Nanobody edits against a cyanobacterial DUF2808 protein

Target, a DUF2808 domain-containing protein from Cyanophyceae (possibly a single domain): MRFLPLLTLTLGVSSLSGLALTPSALSQQLPYPENSTFFTGEPPSLVSADTPDSSVGWPEPHYYFTLNLPASSKESLAKITIAPEMSGDPISFNLSKTQAFQGTSKSKGEDLTLQSVTQDKDTQLINVVFASPVPPGTTFTVVLQPFNNPWESGTYLFTVQAFPAAENPIGIDLGVGRFTFYRRF

Starting binder, a 124-residue nanobody: QVQLVESGGGLVQAGGSLRLSCAASERIDSFRVMGWFRQAPGKEREFVAAIDISDGATDYADSVKGRFTISRDNNKNTISLQMNSLKPEDTAVYYCAALLRKYDSSLRGHRWHWGQGTQVTVSS

Here is the predicted structure of the unmutated complex.
């Protein structure tokens, strides 16, 4: 545990008593590797996260995550991650049903081929890797399909990150997708 | 094993009506919810209507509200879907689904069962 440092102690003191205090430099951020790649230009954004299937326990729902990679981005997008918050009733995903396409659920364009969809069993983080990087100027949607909605009503949060197409990509946090489930029956 | 068998599908002109039925192999009070889903070619399966078995509360997709009515038959193991004012966009395979009341520890929840589906085709 660390104290924040403004322990400069009060300067009035008398003072010559030192307090053992931690430096005010909260941990310095470690430098990224020399060949790290970030999104530059205008970053990608999470446009929406929603589902038409908002009832608790609902079978085979579809969770739509729509992203935009602006035309002014300097990088293509290789991967997104979707991390469910570990709270309430867990949600199990049928990863083999994961889809991606250009456009939105209401204006679907061409399918985007996925190279892999995996889930870390400890963190529950879902990695969605595109077979070809998504180019700048693209709005696209990733669809996750749970086996069923959670059994506890409430709001479930999903943190979304995006990664550029590069050997050493550094992800950017796009914020949180928010799904509210309520009892209809 | 729970089995659900749909009947009543067929071909009908736009503006017409059909009544679907779903017979369950178990007593209907084994279920919490029964309902109907549909899938048109090239589309994802979507919710149509459901009924809570214990209290009779119903719910409908917006696209069918006012046109479709779900009901359970007293003294039978069936539910029905009355479909009126049918439109070409109602063309789909209609699936009966039922949520078991019994807890399933392998799912940490309750299991849905599905019928085989019945085709509904609405010609313009």
């Amino acid at each position: 545990m660390r104290f924040l440092p403004l322990l400069t102690l009060t300067l009035g003191v008398s003072s010559l008593s030192g307090l053992a205090l931690t430096p005010s430099a909260l941990s310095q951020q470690l430098p990224y590797p020399e060949n790290s790649t970030f999104f530059t230009g205008e970053p990608p954004s999470l446009v929406s996260a929603d589902t038409p299937d908002s009832s608790v326990g609902w079978p085979e729902p579809h969770y739509y995550f729509t992203l935009n990679l602006p035309a002014s981005s300097k990088e293509s997008l290789a991967k997104i991650t979707i991390a469910p918050e570990m709270s309430g009733d867990p949600i199990s995903f049928n990863l083999s049903k994961t889809q991606a396409f250009q456009g939105t659920s209401k204006s679907k364009g061409e399918d985007l081929t996925l190279q892999s969809v995996t889930q870390d069993k400890d963190t529950q983080l879902i990695n969605v890797v595109f077979a070809s990087p998504v180019p700048p100027g693209t709005t696209f949607t990733v669809v996750l399909q749970p086996f069923n909605n959670p059994w506890e009503s409430g709001t479930y949060l999903f943190t979304v990150q995006a990664f550029p197409a590069a050997e050493n990509p550094i992800g950017i946090d796009l914020g949180v997708g928010r799904f509210t489930f309520y009892r209809r029956f | 094993q729970v089995q659900l068998v749909e009947s009543g599908g067929g071909l009908v002109q736009a503006g017409g009506s059909l009544r679907l039925s779903c017979a369950a192999s178990e007593r209907i009070d084994s279920f919490r919810v029964m309902g109907w889903f549909r899938q048109a070619p090239g589309k994802e399966r979507e919710f149509v209507a459901a009924i809570d078995i214990s209290d009779g509360a119903t719910d409908y997709a917006d696209s069918v509200k006012g046109r479709f009515t779900i009901s359970r038959d007293n003294n039978k193991n069936t539910i029905s879907l009355q479909m009126n004012s049918l439109k070409p966009e109602d063309t789909a395979v209609y699936y009966c689904a039922a949520l078991l009341r019994k807890y399933d520890s392998s799912l940490r929840g309750h299991r849905w069962h599905w019928g085989q589906g019945t085709q509904v085709t609405v010609s313009s």

The site lay in the target's loops: Val56 to Glu60, Pro90, Ser92, Phe147, Asn148, Trp151 and Arg183 to Phe185. Numbering is sequential along each chain and follows no antibody scheme. All structures were modelled, and every effect on binding is a prediction drawn from them. Each step edited the baseline, the best binder so far. The starting nanobody could not be placed confidently on the target.

Step 1. p.Trp112Met replaced a large aromatic residue in CDR3 that had no reliable contacts. The edit was disfavored by the calculation and dropped. The variant's position was also uncertain, so contacts could not explain the result.

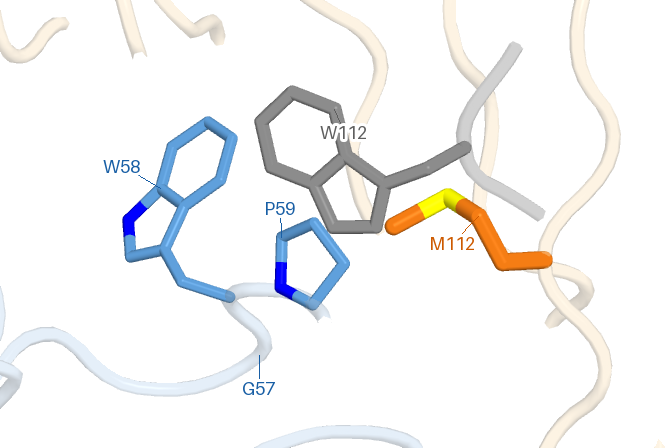
Close-up of p.Trp112Met, with the old side chain gray, the new one orange and target Gly57, Trp58 and Pro59 blue. Only one of the repeated predictions is pictured each time, with dashes for its possible hydrogen bonds; the text counts only contacts that most of the models share.

Step 2. p.Asp52Phe + p.Trp112Met combined that edit with an aromatic ring in place of a CDR2 acid, whose partners were also unknown. The pair scored below the baseline. No dependable pose emerged, and the effect of Phe52 was not isolated.

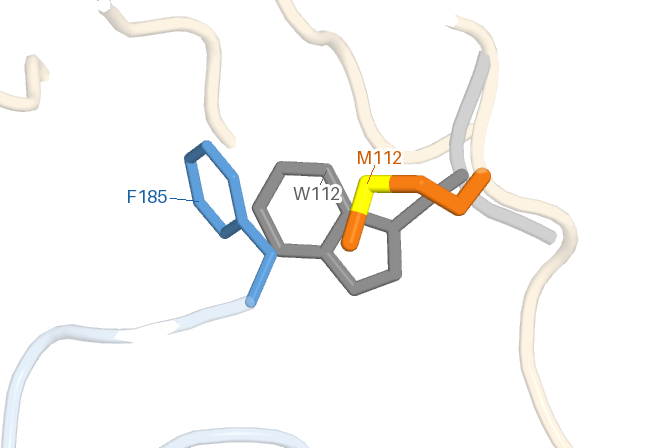
p.Trp112Met with target Phe185, the old binder overlaid on the new pose.

Step 3. p.Trp112Leu tried a branched aliphatic side chain at the same unplaced CDR3 position. It was predicted to be harmful. The complex stayed unresolved, though neither smaller hydrophobic residue had matched tryptophan.

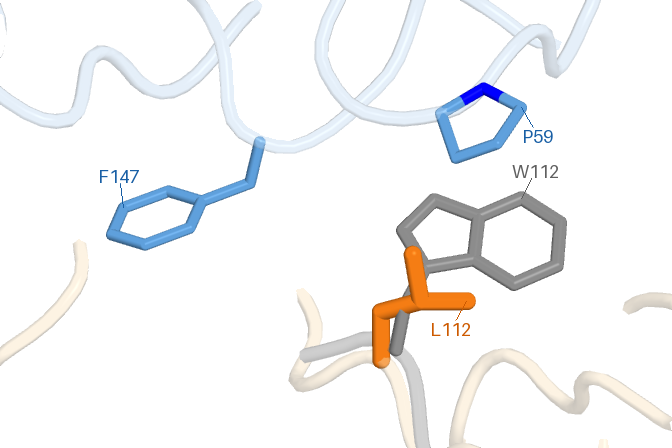
p.Trp112Leu with target Pro59 and Phe147, the old binder overlaid on the new pose.

Step 4. p.Asp59Glu lengthened a CDR2 acid with no established partner. Predicted binding was essentially unchanged, and the baseline stayed. The edit preserved the charge and left the docking uncertain.

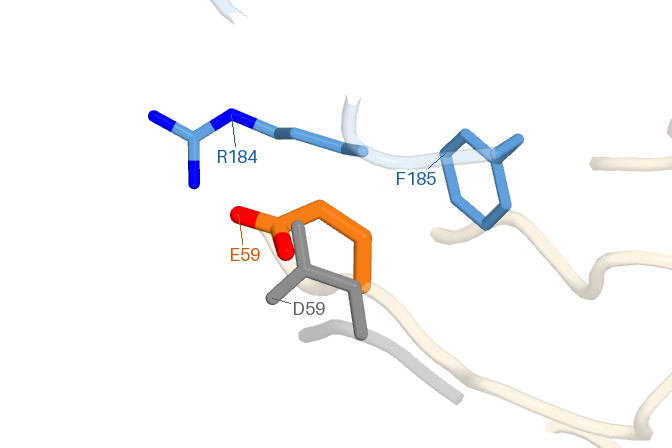
p.Asp59Glu with target Arg184 and Phe185.

Step 5. p.Ala57Ser added a hydroxyl to a small CDR2 residue, again without known contacts. It was predicted to be harmless but brought no gain, and was not kept. The binder still lacked a trustworthy pose.

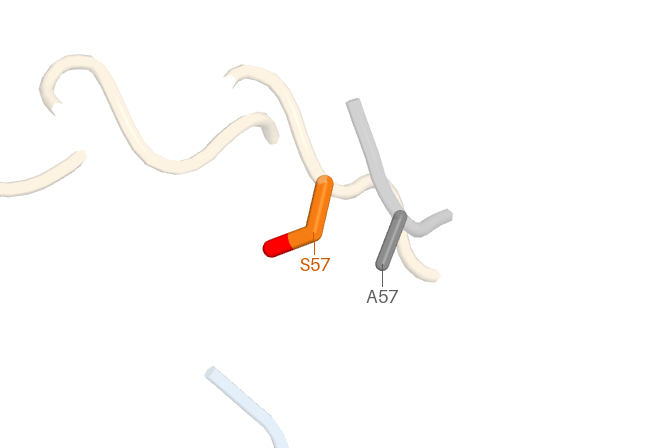
p.Ala57Ser, with no target residue near enough to be drawn.

Step 6. p.Val33Gly + p.Gly109Ala removed a side chain in CDR1 and added a methyl group in CDR3, at positions with no assignable contacts. Together they were predicted to diminish binding. Both could alter loop flexibility, but no reliable structure supported an explanation.

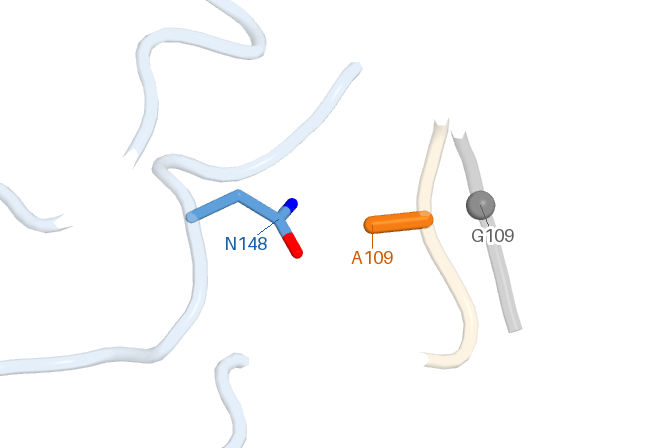
p.Gly109Ala with target Asn148, the old binder overlaid on the new pose.

Step 7. p.Arg32Leu + p.Leu107Tyr exchanged a CDR1 charge for a hydrophobic group and a CDR3 leucine for a phenolic ring. Neither old residue had a defined partner. Predicted binding was greatly improved, and this variant became the baseline, now with a confident pose. Leu32 rested against target Trp151. Tyr107 packed against target Phe147, hydrogen-bonded to Asn148 and, through its own backbone, bonded to Ser92. Leucine plausibly suited the nonpolar face of Trp151, while tyrosine suited a patch both aromatic and polar, but their separate shares were unknown.

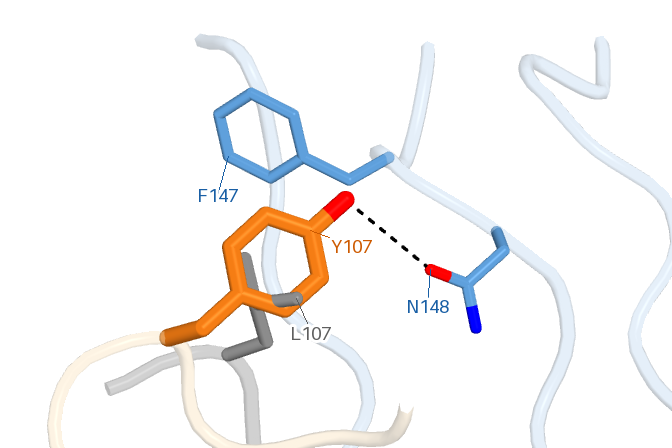
p.Leu107Tyr with target Phe147 and Asn148, the old binder overlaid on the new pose.

Step 8. p.Asp52Lys reversed the charge of a residue that formed a salt bridge with target Arg183. The calculation strongly disfavored it. Lys52 lay against target Phe185, and the pose shifted. Binder Leu32 and Val33 left Trp151, and binder Phe47 left Phe185, while binder Glu44 gained packing and a hydrogen bond with target His62, and binder His110 packed against Trp151. Repulsion from Arg183 may have pushed the nanobody into this less favorable position.

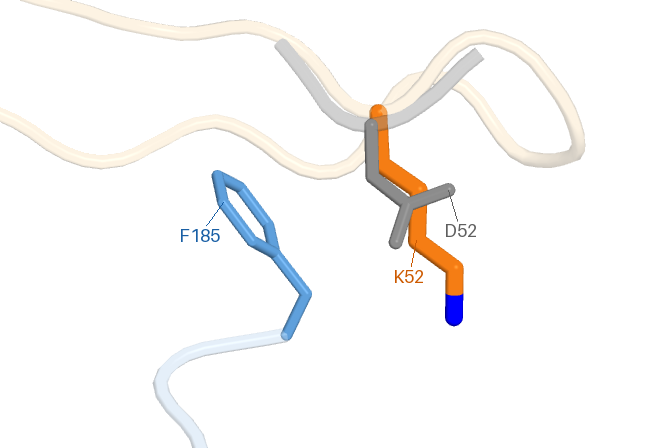
p.Asp52Lys with target Phe185, the old binder overlaid on the new pose.

Step 9. p.His110Met + p.Trp112Asp altered CDR3. His110 had only grazed target Asn148 and Trp151, whereas Trp112 had packed against target Gly57, Pro59, Asn148 and Phe185 and hydrogen-bonded to the Gly57 backbone. The variant scored far below the baseline and could no longer be placed reliably. A small acid in place of the well-embedded indole was the likelier cause, although the edits were not separated.

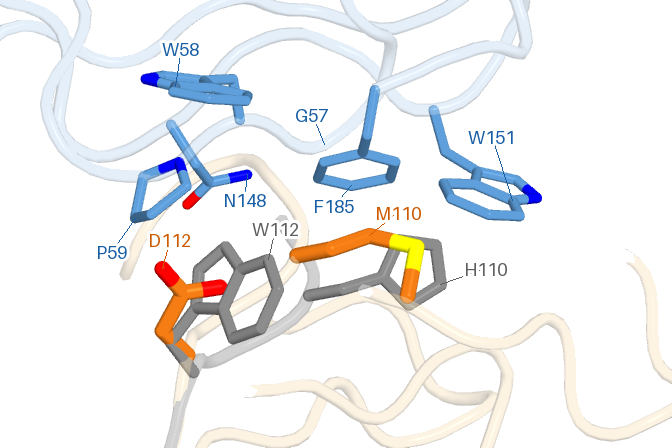
p.His110Met + p.Trp112Asp overlaid on the earlier pose, with target Gly57, Trp58, Pro59, Asn148, Trp151 and Phe185.

Step 10. p.Leu32Thr put a shorter, more polar residue where leucine had met target Trp151. Predicted binding was sharply reduced, and the pose became uncertain. This single edit showed that Leu32 mattered in the model, probably because it offered the indole a nonpolar surface with enough reach.

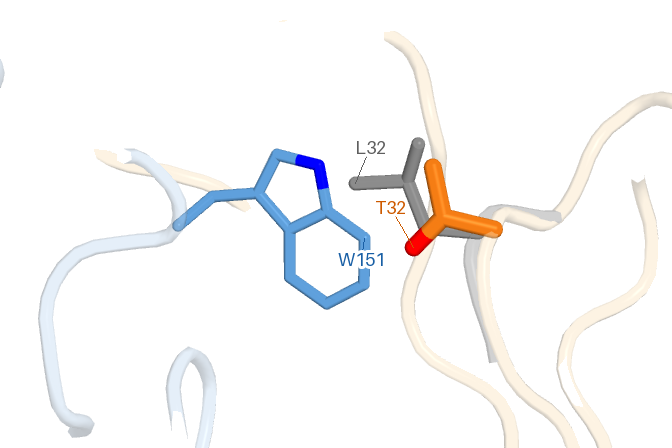
p.Leu32Thr overlaid on the earlier pose, with target Trp151.

Step 11. p.Asp52Leu + p.Trp112Gln replaced both the acid paired with target Arg183 and the indole lodged among target Gly57, Pro59, Asn148 and Phe185. The combination was predicted to be very harmful, and no convincing complex remained. Glutamine can donate a hydrogen bond but probably could not supply the ring's broad packing surface. Leu52 could not be judged separately.

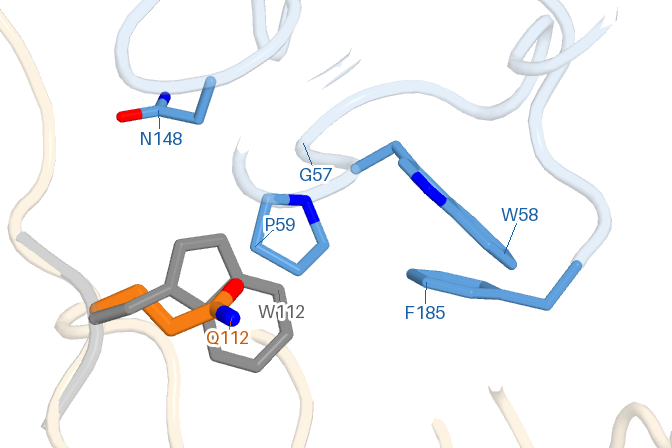
p.Trp112Gln overlaid on the earlier pose, with target Gly57, Trp58, Pro59, Asn148 and Phe185.

Step 12. p.Trp112Leu was tried on the current baseline, where the tryptophan had those same packing partners and its bond to target Gly57. It was predicted to diminish binding severely, and confidence in the pose was lost. Hydrophobicity alone seemed insufficient, in line with steps 1 and 3. The indole's size, flatness and NH donor may all have contributed.

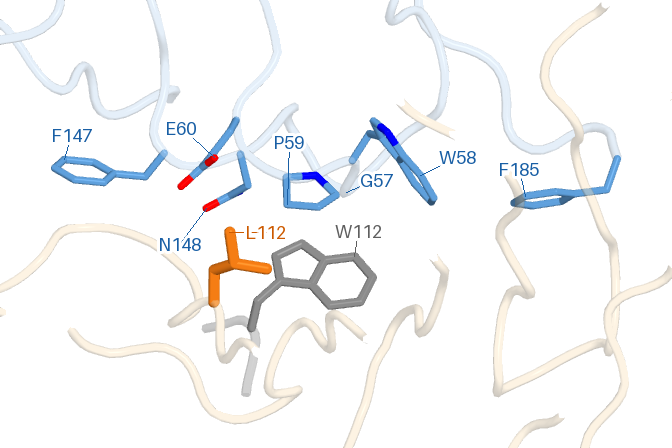
p.Trp112Leu with target Gly57 to Glu60, Phe147, Asn148 and Phe185.

Step 13. p.Leu32Arg + p.Tyr107Arg placed positive charges at the positions touching target Trp151 (Leu32) and Ser92, Phe147 and Asn148 (Tyr107). The pair was heavily disfavored by the calculation and yielded no secure pose. Flexible, charged side chains may have fitted these aromatic patches poorly. Losing Leu32 might have been enough, given step 10, so the role of Tyr107 remained open.

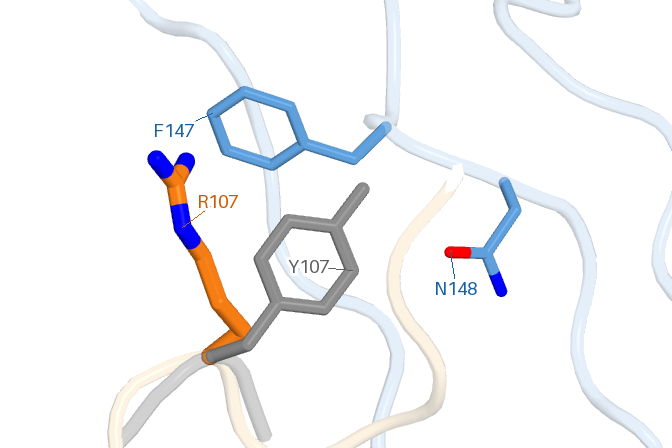
p.Tyr107Arg with target Phe147 and Asn148.

Step 14. p.Asp52Trp put a bulky, neutral ring in place of the acid that paired with target Arg183. It was predicted to boost binding and was carried forward. Trp52 packed against target Val56, Trp151, Arg183, Arg184 and Phe185, and framework Phe37 gained contact with target Trp58. This broad packing apparently outweighed the lost salt bridge, without the like charge that lysine had brought. Phenylalanine and leucine had been tried here only alongside the loss of Trp112, which may have masked any benefit.

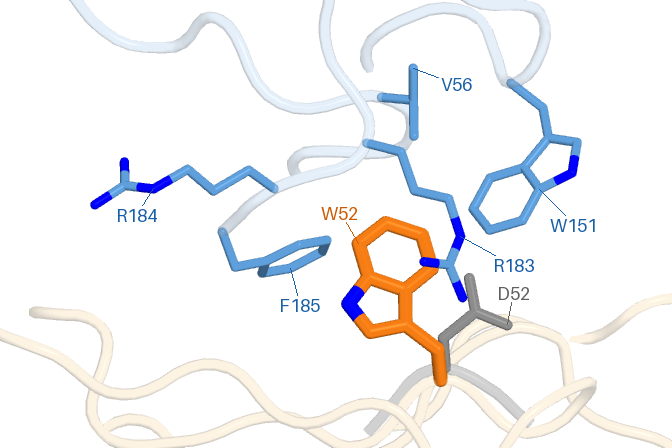
p.Asp52Trp with target Val56, Trp151, Arg183, Arg184 and Phe185.

Step 15. p.His110Arg replaced a CDR3 histidine that by now packed against target Trp151. The variant scored about level with the baseline and was not adopted. Arg110 formed a salt bridge with target Asp89, but the Trp151 contact went, as did the hydrogen bond from binder Tyr107 to target Asn148. The gain and losses may have cancelled.

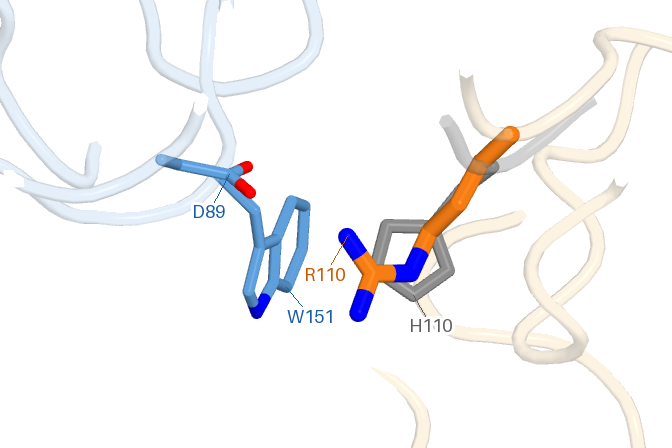
p.His110Arg with target Asp89 and Trp151.

The best design came from step 14 and carried p.Arg32Leu + p.Asp52Trp + p.Leu107Tyr. It scored far above the starting nanobody and had a confidently modelled interface.

Final binder: QVQLVESGGGLVQAGGSLRLSCAASERIDSFLVMGWFRQAPGKEREFVAAIWISDGATDYADSVKGRFTISRDNNKNTISLQMNSLKPEDTAVYYCAALLRKYDSSYRGHRWHWGQGTQVTVSS

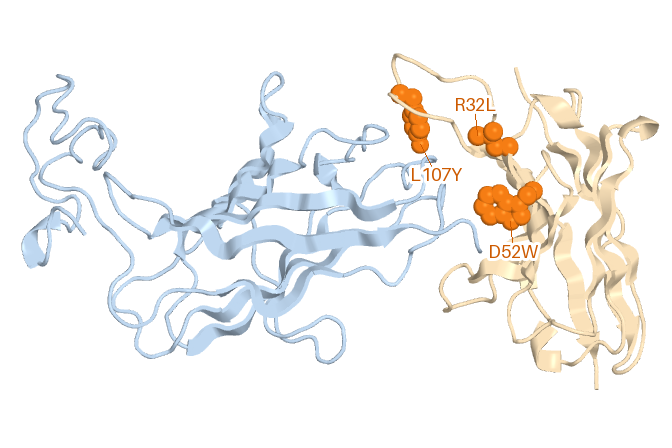
The final complex, with the target pale blue, the binder pale orange and side chains that differ from the start as orange spheres.

The predictions favored a binder that covered the target's aromatic loop residues with large, mostly nonpolar side chains. The clearest preferences were for Trp112 beside target Gly57, Pro59 and Phe185, Leu32 against Trp151, and Trp52 spanning Val56, Trp151 and Arg183 to Phe185. Tyr107 supplied a ring for Phe147 and a hydrogen bond for Asn148, though it was never tested alone. Binder Phe37, Phe47 and Trp114 added framework packing around target Trp58 and Pro59, and modelled salt bridges joined binder Arg45 to Glu60 and binder Asp55 to Arg183.

The calculations argued against smaller residues at binder position 112, a short polar one at 32 and a positive charge at 52. Position 110 tolerated arginine, but its new salt bridge brought no net predicted gain.